# Fitting a minibinder to a NifU-like protein

How does a small helical protein grip a surface where greasy side chains, charged groups and exposed backbone lie side by side? Covering hydrocarbon generally pays, but taking water away from a polar group has a cost unless the binder supplies a new partner. That was the problem posed by this target, a NIF system FeS cluster assembly NifU N-terminal domain-containing protein from Candidatus Pelagibacteraceae.

Target sequence: MDLEILKIASNTENHKVVKNHTHLSKNKNPICGDEMEISLLVKNDVIEDIGYQCKSCVYCQASVSMLSIKIKNKKIDQIKHLFSSVESFFDNTEIKINKEWQDFKKILNKKNISRKECLLLPFRTISKALKFKL

The starting 66-residue minibinder: GALELFERAFERASEEGRALLLRKFGEVIERIENLDEEEADRIIEEFLDDMERNSEEFREILAALR

Predicted starting complex, target first:
């Protein structure tokens, strides 16, 4: 683990449950058993609020922390490209993401390839809530 | 180093312990943001020592790891 992962994981502002959520989903990492719950408040196709609960490794915590901060106040259509690009990173070992999402390279890089399932769990849990195809 | 010790302590912690560790570390992250690796390592070690002194869970975990 490097300090960048710990710095990202330590932002816990969205480590909560959104009480008036419109979308809720749970998911589990099939390999290590890490679990995650995501609650979203979506109004007019905007993610107005997001919260997560989890028992997970530090890589999963960093991933959900960054993801929750970056997608808050975004339209659903704005994040679809990010979510599909993240899946293809682990297939091709090159990340092709818009400049808007470049900070995700801090967690989605060659150093962290072995942590694929930890890093993807938040994306897959949100995709389940929003019914995205990944 | 201190980052390895942090990770090992995190992996041994309960769900509540993991949340506490990250939240408390978040309170000091600004102090280490612009420091070199050696200075950051010392601050992380001091942070873990403080967790050891103030949490029964982390007292037991860190004693076992050291």
């Amino acid at each position: 683990m490097d300090l960048e992962i710990l710095k990202i994981a330590s932002n816990t502002e969205n480590h909560k449950v959104v009480k008036n959520h419109t979308h809720l989903s749970k998911n589990k990492n099939p390999i290590c058993g890490d679990e995650m719950e995501i609650s979203l408040l979506v109004k007019n196709d905007v993610i107005e609020d997001i919260g997560y609960q989890c028992k997970s490794c530090v890589y999963c915590q960093a991933s959900v922390s960054m993801l929750s901060i970056k997608i808050k106040n975004k339209k659903i259509d704005q994040i679809k490209h990010l979510f599909s690009s993240v899946e293809s990173f682990f297939d091709n070992t090159e990340i092709k993401i818009n400049k808007e999402w470049q900070d995700f390279k801090k967690i989605l890089n060659k150093k962290n390839i072995s942590r694929k399932e930890c890093l993807l769990l938040p994306f897959r849990t949100i995709s389940k809530a929003l019914k995205f195809k990944l | 180093g201190a980052l390895e010790l942090f990770e090992r302590a995190f992996e041994r912690a309960s769900e509540e312990g993991r949340a506490l560790l990250l939240r408390k570390f978040g309170e000091v992250i600004e102090r280490i943001e612009n420091l070199d690796e050696e200075e950051a390592d010392r601050i992380i070690e001091e942070f873990l020592d403080d967790m050891e002194r103030n949490s029964e869970e982390f007292r037991e975990i860190l004693a076992a790891l050291r």

All structures and binding effects described here were computed, not measured. Each step made one or more mutations in the best design so far, called the parent.

## Helix 2 and the adjoining loop

Step 1 made E33→L in the loop after the binder's second helix, where the glutamate only grazed target K7. The mutation pushed predicted binding downward, so the starting design remained the parent. The leucine lay against target L3 and K7, while binder E30 gained a salt bridge to K7 and binder E15 a hydrogen bond to the backbone of target C54. These added contacts did not explain the loss.

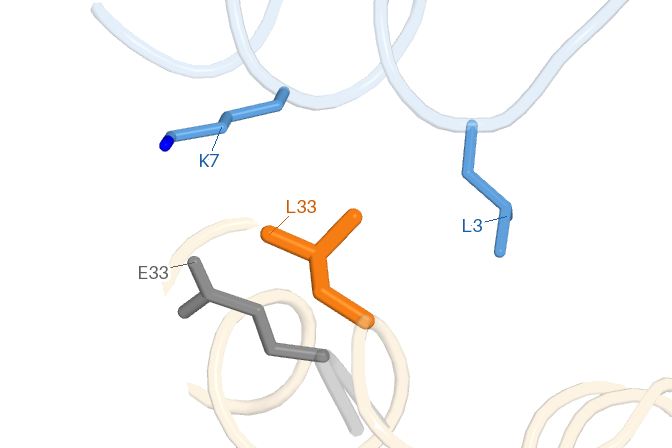
E33→L beside target L3 and K7, with the old binder laid onto the new pose, the old side chain in gray, the new one in orange and target residues in blue. Here and below, any dashes link polar atoms that lie close in one sampled model; the text goes by what most predictions agree on, which may be fewer bonds.

Step 2 combined E15→D, F25→Y and E33→I. The original residues rested on target C54, rested on L6 and brushed K7, respectively. Set against the parent, the variant's predicted binding was far inferior. It could not be placed reliably on the target, and no single mutation could be blamed.

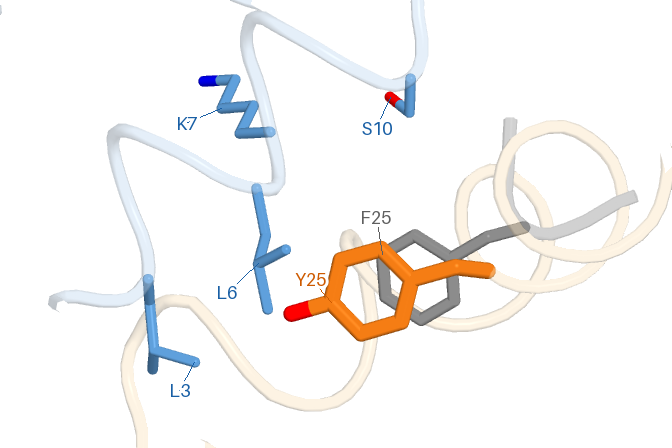
F25→Y with target L3, L6, K7 and S10.

Step 3 tried E33→W, again replacing the glutamate at the fringe of target K7. The variant was predicted to be a weaker binder than the parent. Tryptophan spread across target L3, E4 and K7, but as with leucine, more contact brought no benefit. An acid may simply suit this spot beside a lysine better than a hydrophobic group does.

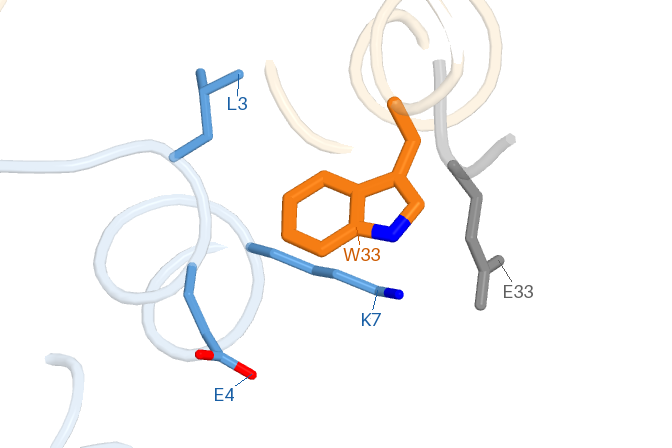
E33→W with target L3, E4 and K7.

Step 4 changed helix 2 with L22→Y, F25→Y and I29→M. Binder L22 had nestled against target A9, S10 and Q61, F25 against L6, and I29 against K7. Predicted affinity decreased sharply from the parent's, and no dependable bound arrangement emerged. The tyrosines may have crowded the interface or buried hydroxyls without partners, though neither was tested alone.

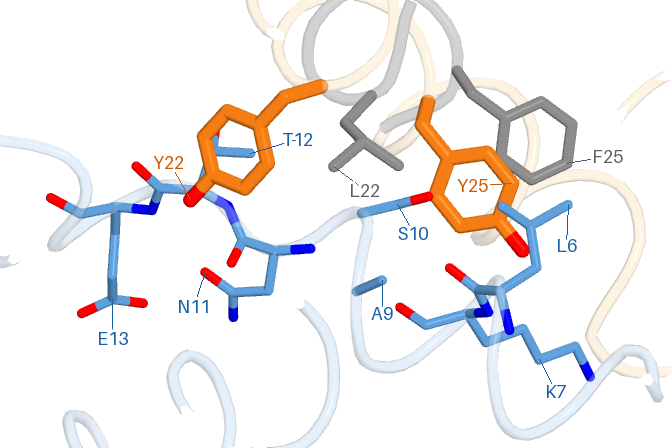
L22→Y and F25→Y, laid onto the earlier design's pose, near target L6, K7, A9, S10 and T12.

Step 5 made only L22→I, at the leucine facing target A9, S10 and Q61. The computed effect was strongly unfavorable for binding. Isoleucine kept A9 and S10 but lost Q61. It has the same atoms as leucine and branches closer to the backbone, so shape probably mattered here beyond mere greasiness.

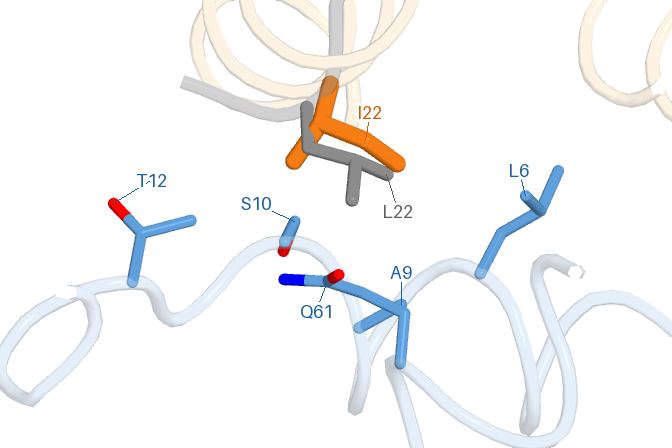
L22→I with target L6, A9, S10, T12 and Q61.

## The face shared by helices 1 and 2

Step 6 introduced F6→D in helix 1, where the phenylalanine leaned on target L6. The result was modelled as a far looser binder than the parent, with no trustworthy placement on the target. A short, charged aspartate would be expected to cover a leucine poorly and to resist leaving water.

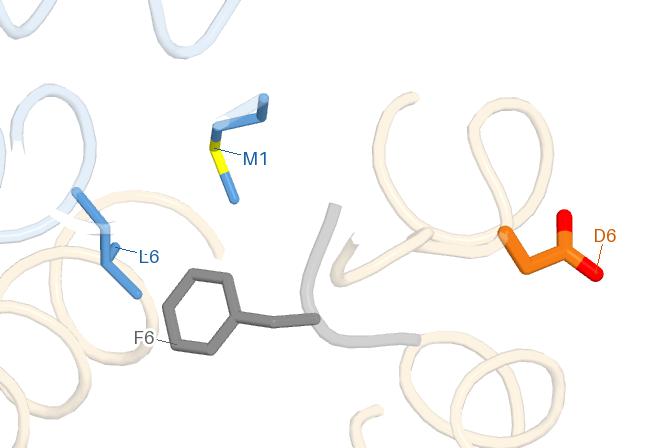
F6→D, laid onto the earlier design's pose, with target M1 and L6.

Step 7 brought together E7→K, I29→M and E33→L. Binder E7 had touched target M1 and formed a salt bridge with R115, while I29 and, faintly, E33 met target K7. Basically, the trio drove predicted binding steeply downward. The bound geometry was left uncertain. Repulsion between the new lysine and target R115 was a plausible contributor, but E33→L had already been unfavorable alone.

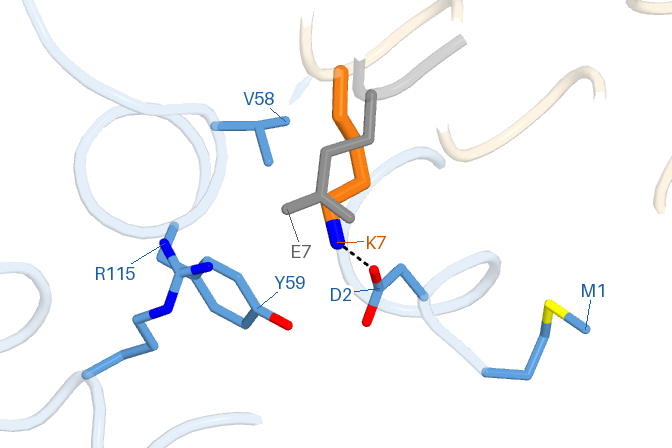
E7→K with target M1, D2, V58, Y59 and R115.

Step 8 made F10→T, F25→V and E33→D. Binder F10 had covered target C57, V58 and Q61, F25 had met L6, and E33 had skimmed K7. Compared with the parent, predicted binding was inferior. Threonine scarcely reached target V58, valine kept L6, and aspartate formed a salt bridge with K7. Binder R18 also shifted its hydrogen bond from the backbone of target S56 to that of C54. Losing the aromatic rings may have cost more than the new contacts returned.

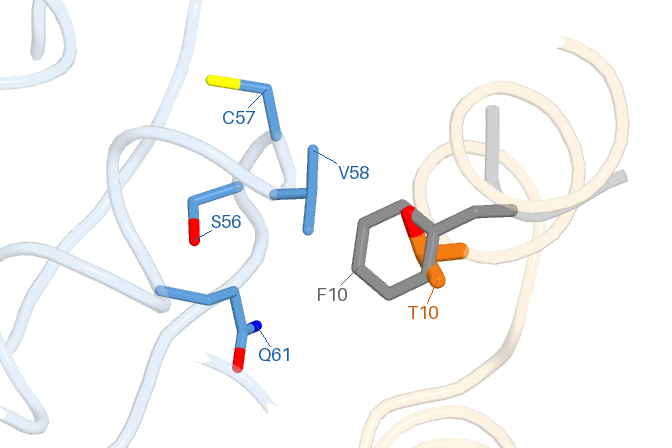
F10→T with target S56, C57, V58 and Q61.

Step 9 tested G26→E, at a helix 2 glycine in glancing contact with target S10. This variant came out as a weaker predicted binder than the parent. Glutamate engaged S10 no more closely, although binder L22 picked up target T12. The mutation perhaps brought a charge to the interface without giving it a partner.

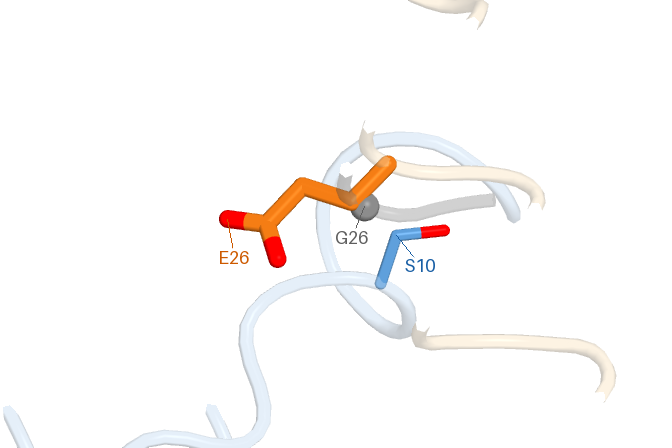
G26→E with target S10.

Step 10 combined L3→M, F10→L and R23→K. Binder L3 had lain against target D2 and L3, F10 against C57, V58 and Q61, and R23 just within reach of T12. Relative to the parent, computed affinity fell a long way. Methionine met target M1, L3 and L6, and lysine brushed S10 and T12, but leucine held only V58. Reduced coverage at position 10 offered one possible explanation.

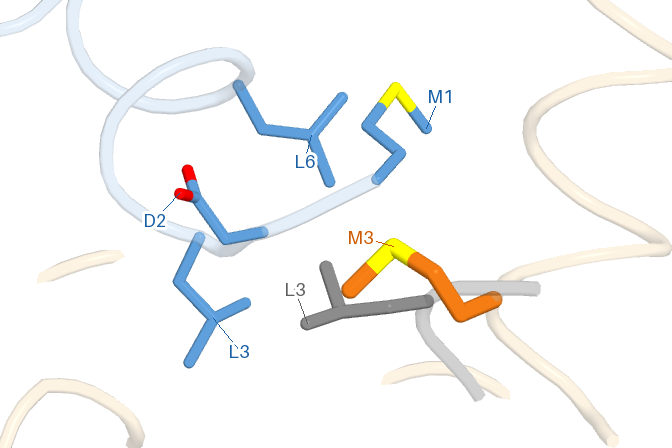
Binder L3→M with target M1, D2, L3 and L6.

## Around target T12 and R115

Step 11 made A19→L in helix 2, where the alanine had only a marginal contact with target H15. The predicted effect was favorable for binding, and this variant became the parent. Leucine settled against target T12 and H15. Binder L22 and R23 also closed on T12, with R23 forming a hydrogen bond to it. The larger side chain probably filled space that a methyl group had left open beside this target loop.

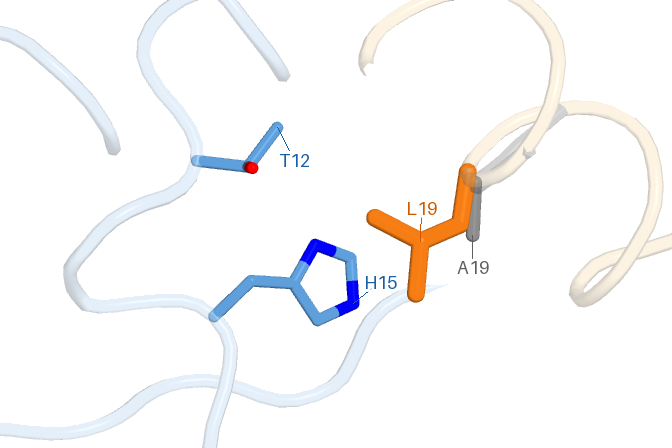
A19→L with target T12 and H15.

Step 12 tried E7→A on the new parent, whose glutamate touched target M1 and V58 and paired with R115. The resulting binder was predicted to be looser than its parent. Alanine retained only M1. Because this mutation came alone, it suggested that the glutamate's charge, its reach or both were useful.

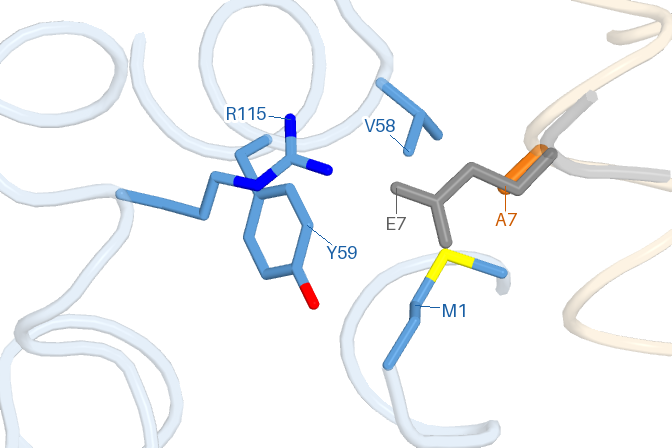
E7→A with target M1, V58, Y59 and R115.

Step 13 made L22→M, replacing a leucine now surrounded by target A9, S10, T12 and Q61. The swap moved modelled binding downward. Methionine kept A9 and S10 but traded T12 and Q61 for target L6 and V58. Its flexible, unbranched chain seemingly fitted the site less well than leucine's forked tip.

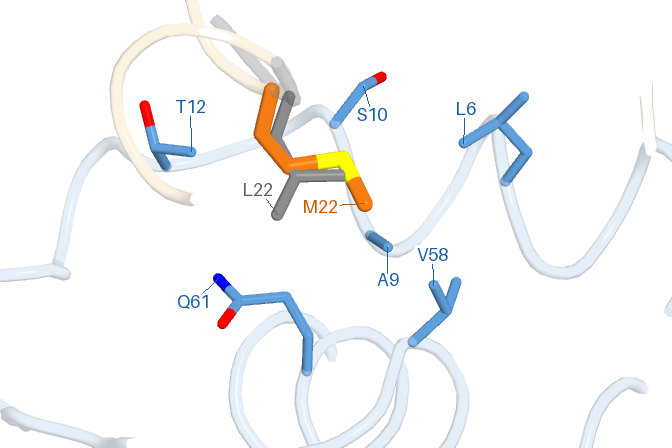
L22→M with target L6, A9, S10, T12, V58 and Q61.

## Around target S10 and C57

Step 14 shortened three binder side chains through E4→D, E11→D and I29→V. E4 had no lasting target contact, E11 grazed target R115, and I29 rested on K7. Against the parent, predicted binding proved superior, and all three mutations were carried forward. D4 remained free, D11 brushed target C57, and V29 lightly met K7 and S10. Elsewhere, binder F6 gained target M1 and binder I32 gained K7. The trimming may have let neighbors settle closer, but no one mutation could take the credit.

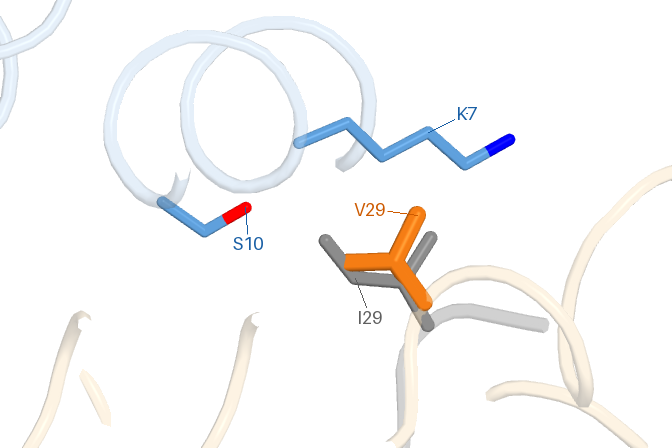
I29→V with target K7 and S10.

Step 15 combined E7→G, E15→Q and L22→F. Binder E7 had engaged target M1, V58 and R115; E15 had met C54 and K55; and L22 had sat among A9, S10, T12 and Q61. The variant was a much weaker predicted binder than the parent. Glycine lost the salt bridge and hardly reached M1. Glutamine kept K55 and hydrogen-bonded to the C54 backbone, while phenylalanine gained target L6 and V58 but lost T12. Binder E33 also lost a salt bridge that it made with target K7 in the parent. Missing charge pairs, a helix-loosening glycine and extra bulk could all have contributed.

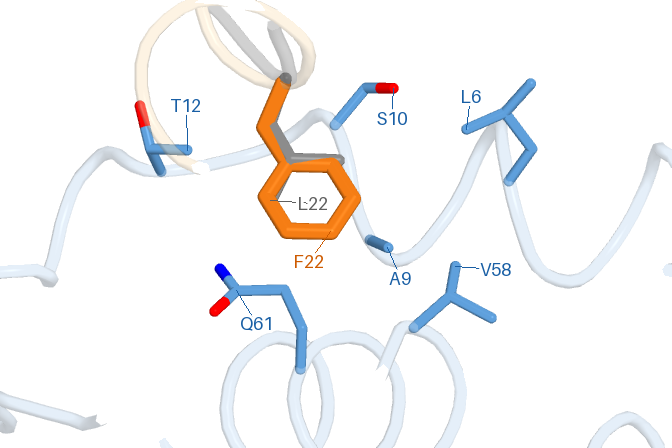
L22→F with target L6, A9, S10, T12, V58 and Q61.

Step 16 made E7→R, F25→H and V29→A, replacing the binder's partner for target R115, a ring on target L6 and a light contact with K7 and S10. Expected affinity dropped far below the parent's. Arginine kept target M1 but put positive charge close to R115. Histidine kept L6 and hydrogen-bonded to S10, while alanine made no stable contact. Repulsion fitted the earlier results at position 7, though it was not isolated here.

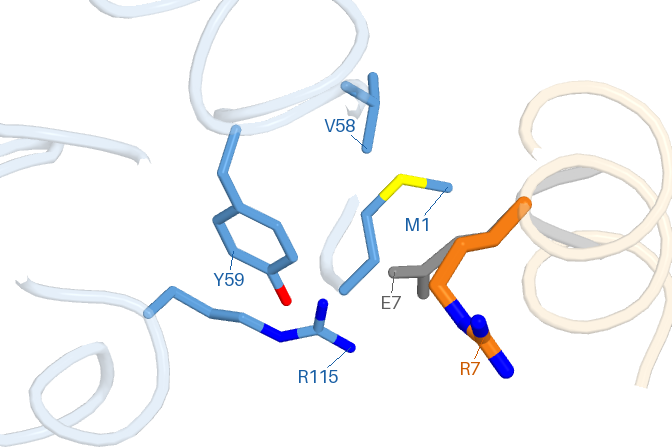
E7→R with target M1, V58, Y59 and R115.

Step 17 introduced L3→K, F10→H and G26→H. Binder L3 had touched target M1 and L3, F10 had covered C57, V58 and Q61, and G26 had skimmed S10. The computed effect on binding was favorable, and the variant became the parent. Lysine lay along target M1, L3 and L6, presumably using its hydrocarbon stem. H10 kept C57 and V58, while binder D11 now pressed against C57 and hydrogen-bonded to the V58 backbone. H26 met target S10 and N11, hydrogen-bonding to both the side chain and backbone of S10. Polar rings may suit these partly polar patches, but the three contributions could not be separated.

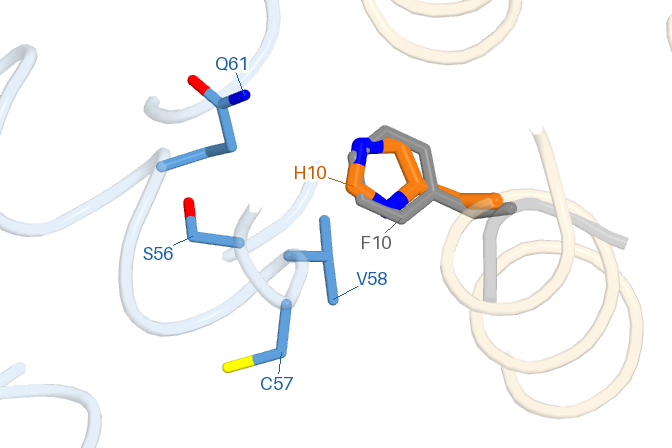
F10→H with target S56, C57, V58 and Q61.

## The whole interface

Step 17 gave the best design overall, predicted to bind far better than the start. It carried L3→K, E4→D, F10→H, E11→D, A19→L, G26→H and I29→V.

Final sequence: GAKDLFERAHDRASEEGRLLLLRKFHEVVERIENLDEEEADRIIEEFLDDMERNSEEFREILAALR

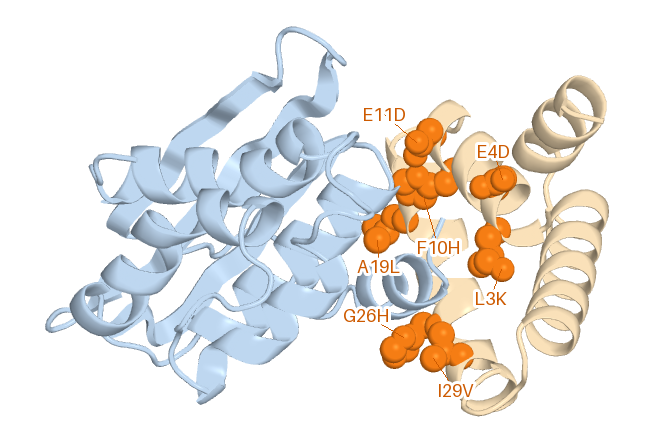
The final complex, with the target in pale blue, the binder in pale orange and side chains that differ from the start as orange spheres.

The predictions favored a closely fitted hydrophobic center, with binder F6 and F25 over target L6, leucine at 19 against target T12 and H15, and leucine at 22 among target A9, S10, T12 and Q61. Leucine at 19 was the only gain traced to a single mutation, and no replacement tried at 22 matched the original.

Around that center, they favored polar groups with partners: binder E7 opposite target R115, E33 opposite target K7, R23 at target T12, and D11 and R18 at the backbone of target V58 and S56. Histidines at 10 and 26, lysine at 3 and valine at 29 were supported only in combinations, as were the new aspartates.

The changes to avoid, by these predictions, were removing or reversing the charge at binder position 7, placing an acid at 6 or 26, reshaping L22 and putting a large hydrophobic residue at 33. Extra contact alone was a poor guide on this target, where the shape and charge of each side chain appeared to matter more.